# Mutations in a minibinder against a Methylobacterium DUF937 protein

The target is a DUF937 domain-containing protein from Methylobacterium, possibly a single domain of it. Its site is a mostly helical surface of leucine, isoleucine and alanine, interspersed with polar residues and glycine-containing loops.

Target sequence: MSLLDSLGGSLGQMALKALPGIIQQVLPGGLNALLDQLRRSGYESQVNSWLGRGPNEPITADDLQKVLDNEQVRQMAAKLGIPVDQLFPTLAKTLPEAVDHHSPDGSLQVPKA

Starting 65-residue binder: SARRRFLRFLERVVRQARRERVSDSEVKMVVFGQLIELAKESGRPISDERARRGMRLLRERLRRQ

Structure prediction before any mutation:
């Protein structure tokens, strides 16, 4: 049964659940690798807020554009059929909540590649 | 069949996206995520051809608005 069948639920919630697998299709090491890259690029506070309890600090489309590799972005956009200029805002919206959703005990709980 | 389940899933997702006013970008993420899960259930990695076909079916249904 899909999650949609069992809930009168939110498509936004389904997008959060899907994001780690989508990232894994284009980035070796998946969401874990992306969070490490964000930490190294100066966004450690945001990453820690998403993993921790309490409110999530935002990240912007411009922030993600500085961090993500152009080839990875192009591949993700092509696979999803989303223009690149729409992909960054969509990721900026969904990434903090997706990390929070997949880290109920403070550590990221996603399938290892 | 997995194909029949996928087609019913597309119909429900498109209808719900209209009710919730969810962006096409988020819908595309949801559907691509489901294509990944279907590939896992079959024990096969998702192929670009299957992914492109599934996403084309979604785009056709989004255009029928």
């Amino acid at each position: 049964m899909s999650l949609l069948d069992s809930l009168g639920g939110s498509l936004g919630q389904m997008a959060l659940k899907a994001l780690p697998g989508i990232i894994q299709q284009v980035l070796p090491g998946g969401l874990n690798a992306l969070l490490d890259q964000l930490r190294r690029s100066g966004y450690e506070s945001q990453v820690n807020s998403w993993l921790g309890r309490g409110p999530n600090e935002p990240i912007t489309a411009d922030d993600l554009q500085k961090v993500l590799d152009n080839e990875q972005v192009r591949q993700m956009a092509a696979k999803l059929g989303i223009p690149v200029d729409q992909l960054f805002p969509t990721l900026a919206k969904t990434l903090p909540e997706a990390v929070d959703h997949h880290s109920p005990d403070g550590s990221l709980q996603v399938p290892k590649a | 069949s997995a194909r029949r389940r996928f087609l019913r899933f597309l119909e429900r997702v498109v209808r719900q996206a209209r009710r919730e006013r969810v962006s096409d970008s988020e819908v595309k993420m949801v559907v691509f995520g489901q294509l990944i899960e279907l590939a896992k259930e079959s024990g096969r990695p998702i192929s670009d051809e299957r992914a492109r076909r599934g996403m084309r079916l979604l785009r056709e249904r989004l255009r029928r608005q």

Binder helix 1 lies against target L4 and L11, helix 2 spans the surface around target A15, I22 and L80, and helix 3 reaches target K79 and L80. All structures and effects here are predicted, and none rests on a binding measurement. Each round mutates the best design so far and is compared with it.

## Round 1: E11D, E26I, F32Y

Together, E11D, E26I and F32Y are computed to be favorable. In helix 2, position 26 trades a salt bridge with target K93 for nonpolar contact with target L11 and A15. Y32 keeps target K79 and L80 but leaves I22 and Q25, while binder position 11 makes no steady contact either way.

Burying more nonpolar surface may outweigh the lost salt bridge and the hydrogen bonds lost by binder Q16 and S25, although no mutation is tested alone. All three are carried forward.

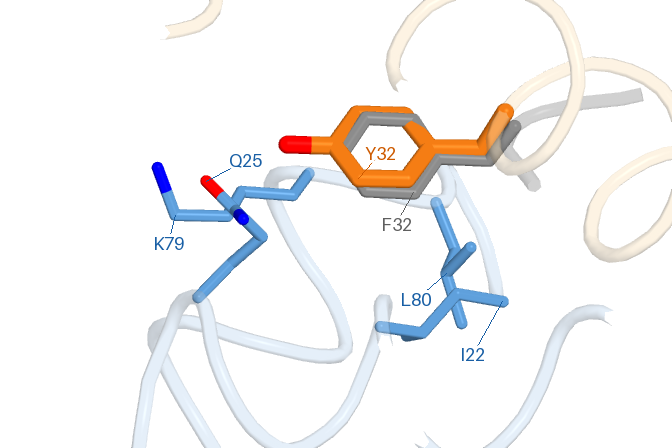
F32Y beside target I22, Q25, K79 and L80, with the old side chain gray, the new one orange and target residues blue. These views use one predicted model apiece and draw its polar contacts as dashes; a bond that most other predictions lack is treated as absent in the text.

## Round 2: V13W, K28E

V13W with K28E is expected to reduce affinity sharply. In helix 1, valine rests on target L11, whereas the bulky tryptophan meets target S6 instead. In helix 2, E28 retains target I82 but loses lysine's hydrogen bond to the target G81 backbone, which a carboxylate cannot donate. Either loss could matter.

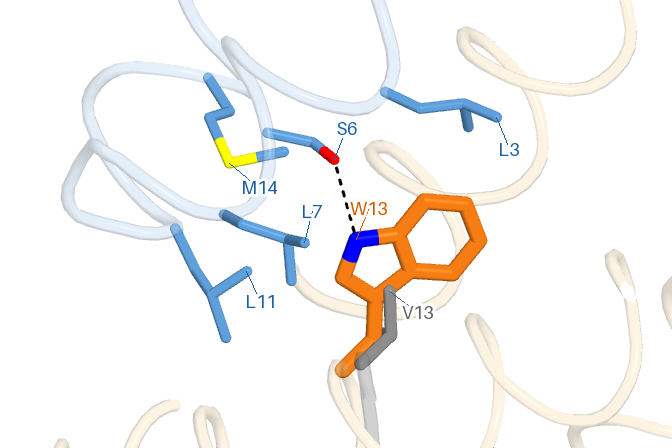
V13W near target S6, L7, L11 and M14.

## Round 3: I26V, Y32L

With I26V and Y32L, the design is less likely to bind, by the model. The shorter V26 reaches target L11 but no longer A15. L32 keeps target K79 and L80 and adds I22. Both side chains shrink, so they may fill the interface less completely.

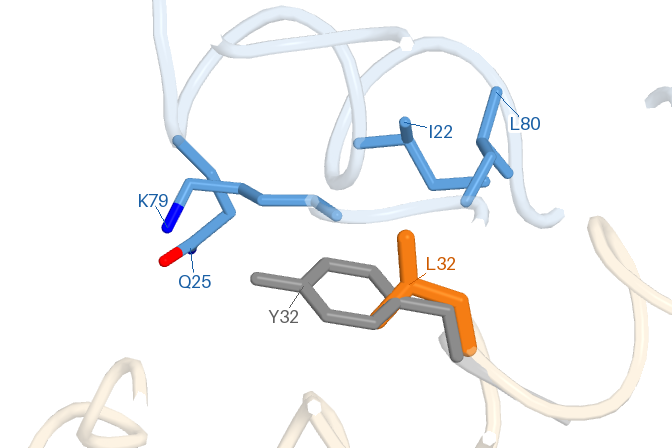
Y32L among target I22, Q25, K79 and L80.

## Round 4: Y32L, D48E

Pairing Y32L with D48E is computed to be unfavorable. Position 32 exchanges target K79 for I22. In helix 3, the longer E48 still touches target K79 but loses the salt bridge, and binder M55 leaves target L80. Keeping a charge does not guarantee the geometry of an ion pair.

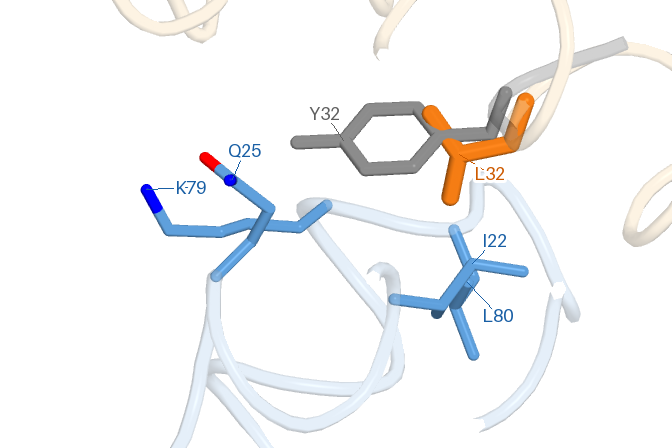
Y32L with target I22, Q25, K79 and L80.

## Round 5: A17L, I26M, I36V

A17L, I26M and I36V are expected to reduce affinity. L17 makes fuller contact with target L11 than alanine does, but M26 loses that leucine and keeps only target A15. V36 holds target Q25 while giving up G21 and I22. The losses along helix 2 plausibly outweigh the gain on helix 1.

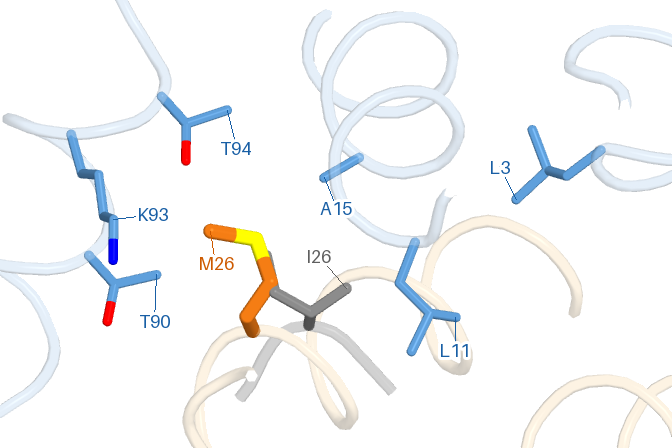
I26M near target L11, A15, T90 and K93.

## Round 6: M29I, I46L

M29I and I46L are expected to enhance affinity. In helix 2, I29 keeps methionine's contacts with target A15, I22 and L80 but drops L19. Binder loop position 46 goes from grazing target Q25 to having no steady partner.

The contacts do not explain the gain, though a branched, less flexible side chain at 29 may be cheaper to fix in place. Both mutations join the best design so far.

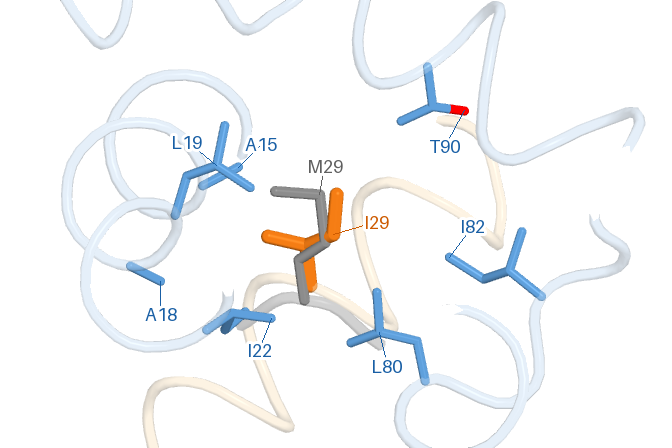
M29I amid target A15, L19, I22 and L80.

## Round 7: R12F, Q16R

R12F with Q16R is computed to be roughly neutral. Position 12 stays clear of the target, while R16 keeps target L11 and adds a hydrogen bond to the target G9 backbone. Competition from water may limit that bond's value. Neither mutation is kept.

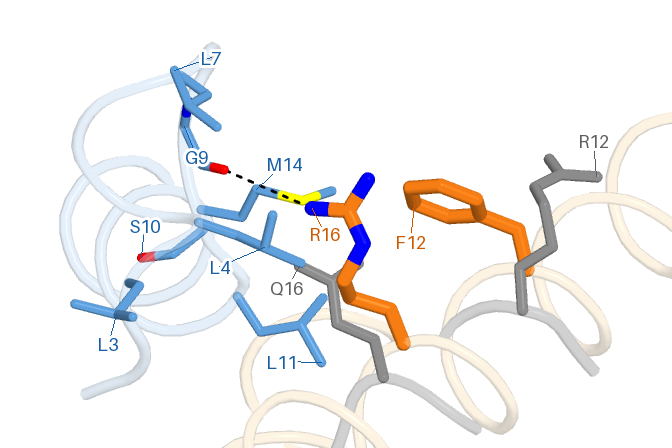
Q16R and R12F near target L4, G9, S10 and L11.

## Round 8: V13G, Y32E, D48E

V13G, Y32E and D48E make the design far less likely to bind, by the model. The binder cannot be placed reliably, so its new contacts are unknown. Glycine removes the side chain that meets target L11 and may loosen helix 1. E32 puts charge where tyrosine covers target I22 and L80, and D48E alters the salt-bridge partner of target K79.

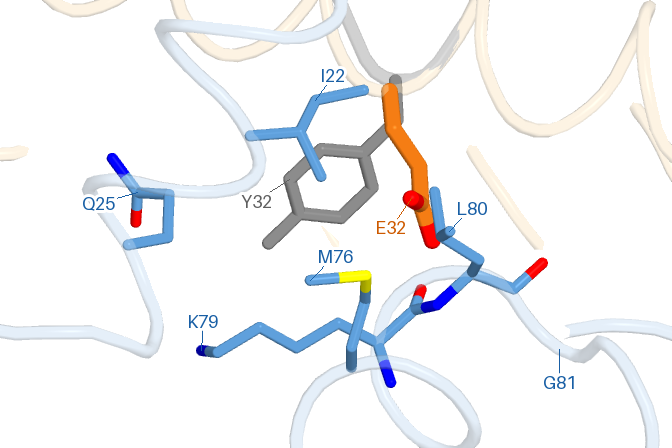
Y32E, laid onto the earlier design's pose, beside target I22, K79 and L80.

## Round 9: Q16V, M55F

The combination of Q16V and M55F is computed to be unfavorable. The two positions keep their respective partners, target L11 and L80. Elsewhere, binder I29 loses target I22, and binder E20 loses its hydrogen bond to the target L11 backbone. The fit may shift, but the contacts give no clear cause.

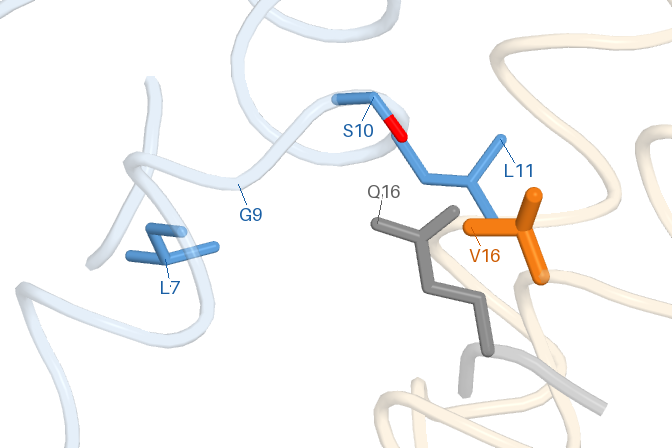
Q16V beside target L7, G9, S10 and L11.

## Round 10: S25T, Y32L, M55F

S25T, Y32L and M55F are expected to reduce affinity greatly. In helix 2, T25 gains a hydrogen bond to target Q86 but loses target I82. L32 leaves target K79, F55 stays on target L80, and binder K28 no longer rests against target G81. The fit along this stretch of the target appears to suffer.

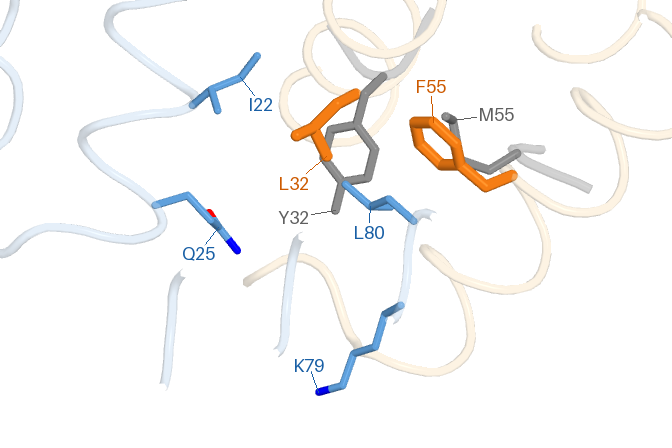
Y32L and M55F with target I22, Q25, K79 and L80.

## Round 11: K28E, G33L

K28E with G33L is computed to be strongly unfavorable. No dependable bound arrangement emerges. Glutamate removes the hydrogen-bond donor for target G81. Binder G33 only brushes target A18 and I22, but that need not mean spare room, and leucine may force helix 2 away.

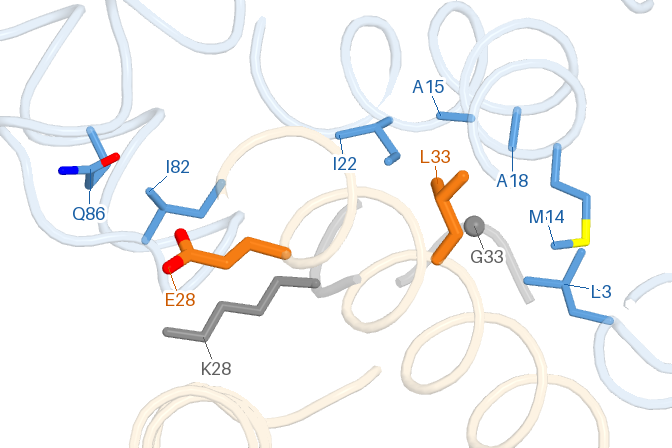
K28E and G33L near target A18, I22, I82 and Q86.

## Round 12: S25M, M55W

With S25M and M55W, the design is much less likely to bind, by the model. M25 keeps target I82 and T90 and adds Q86, while W55 still meets target L80. Binder K28 again loses its packing against target G81. Despite the added contacts, the larger side chains may crowd this region.

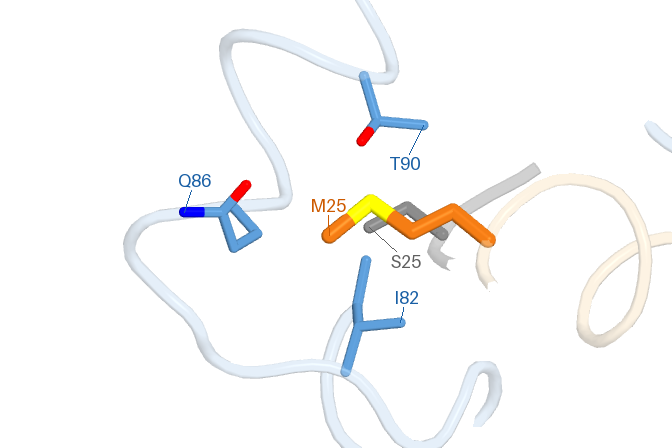
S25M beside target I82, Q86 and T90.

## Round 13: K28P, Y32F

K28P and Y32F are expected to reduce affinity. P28 touches target L80 and I82 but loses the hydrogen bond to target G81, and proline may distort helix 2. F32 keeps all of tyrosine's partners, which points toward the proline without isolating it.

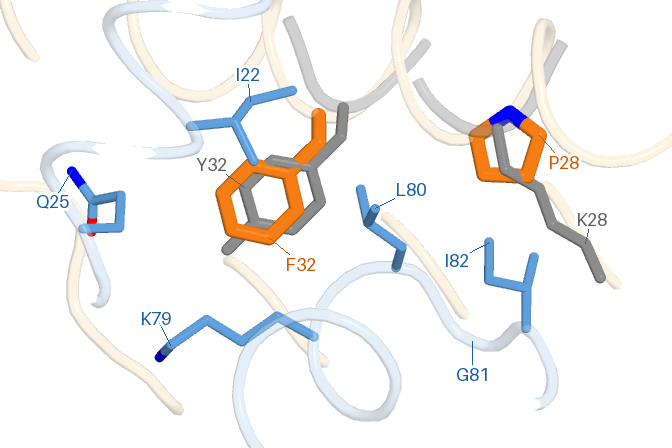
Y32F and K28P with target I22, K79, L80, G81 and I82.

## Round 14: F9H, R12M, M55E

F9H, R12M and M55E are computed to be highly unfavorable. Phenylalanine at 9 lies against target M14, which the more polar histidine only skims. E55 moves from target L80 to G81, and position 12 remains unengaged. The loss of nonpolar cover on helices 1 and 3 is a likely cause.

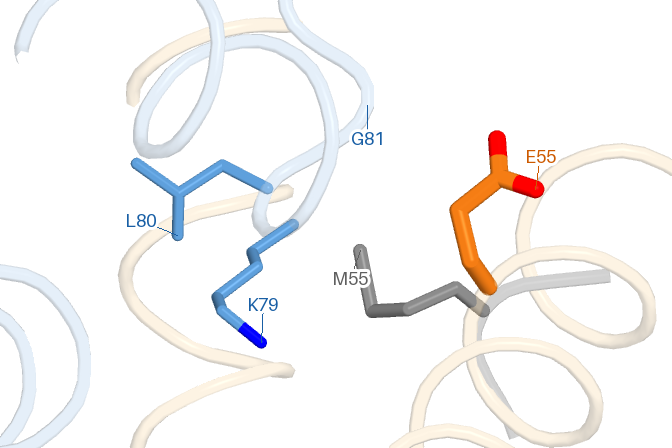
M55E beside target K79, L80 and G81.

## Round 15: R12P, E20Q, Y32F

R12P, E20Q and Y32F leave the design less likely to bind, by the model. Q20 loses the backbone hydrogen bond and most contact with target L11, while F32 keeps its partners and adds target Q25. Position 12 has no steady contact before or after, but proline could disrupt helix 1.

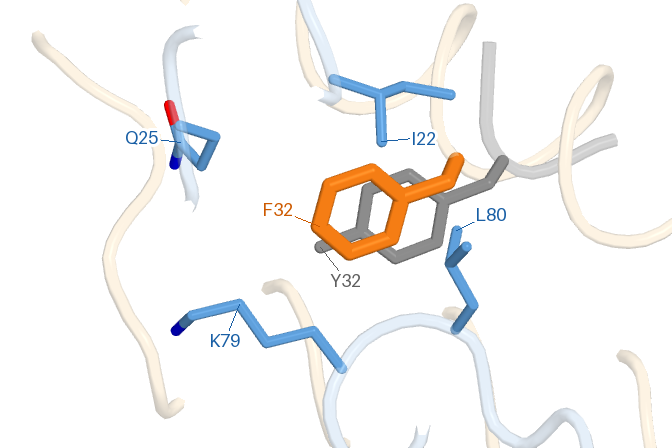
Y32F among target I22, Q25, K79 and L80.

## Round 16: R8G, E20Q, V30Q

R8G, E20Q and V30Q are expected to reduce affinity substantially. In helix 2, Q30 loses target A15 and sets a polar amide against target L11 and M14. Q20 again withdraws from target L11, and binder F9 leaves target M14. Position 8 lies off the interface, though glycine may weaken its helix. Both polar burial and helix instability could contribute.

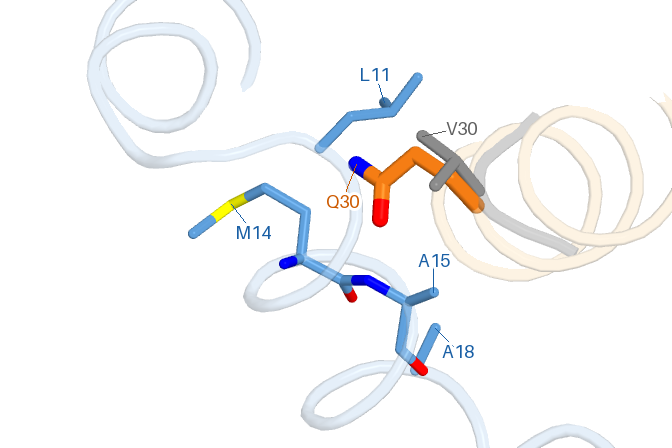
V30Q amid target L11, M14, A15 and A18.

## Round 17: R12K, E20D

R12K with E20D is expected to leave affinity about unchanged. K12, like arginine, has no lasting partner. The shorter D20 loses both its hydrogen bond and its packing with target L11, suggesting that these matter little and that the accompanying mutations explain more of rounds 15 and 16 than E20Q does. The pair is not kept.

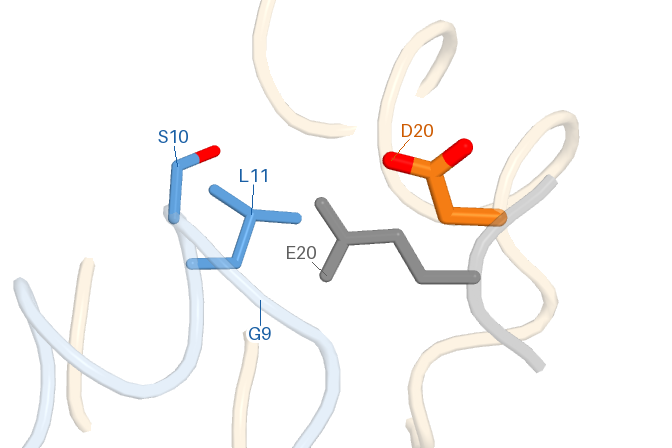
E20D near target G9, S10 and L11.

## The best design and what the target wants

The overall best is the round 6 design, carrying E11D, E26I, M29I, F32Y and I46L. By the model, it is far more likely to bind than the starting design, and its interface is predicted with confidence.

Final sequence: SARRRFLRFLDRVVRQARRERVSDSIVKIVVYGQLIELAKESGRPLSDERARRGMRLLRERLRRQ

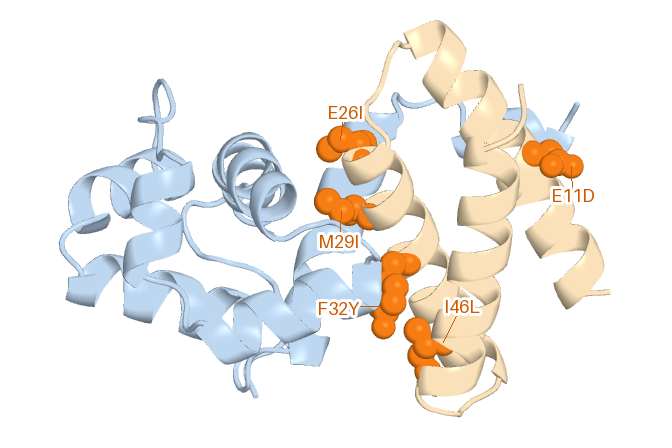
The final complex, with the target pale blue, the binder pale orange and side chains that differ from the start as orange spheres.

Because mutations always come in groups, preferences at single positions are inferences. The predictions favor a branched, nonpolar face on binder helix 2, with I26, I29, V30 and I36 covering the patch around target A15 and I22, and aromatic Y32 against target K79 and L80. Binder F9, V13 and M55 extend this cover to target M14, L11 and L80, respectively. Among polar residues, the predictions favor binder K28 as a donor to the target G81 backbone and binder D48 as the partner of target K79. Binder positions 12, 16 and 20 tolerate some change.

The predictions also favor keeping binder S25 and G33 small. They weigh against bulky rings at 13 and 55, polar or charged groups on the nonpolar face, glutamate at 28, and new glycines or prolines within helices.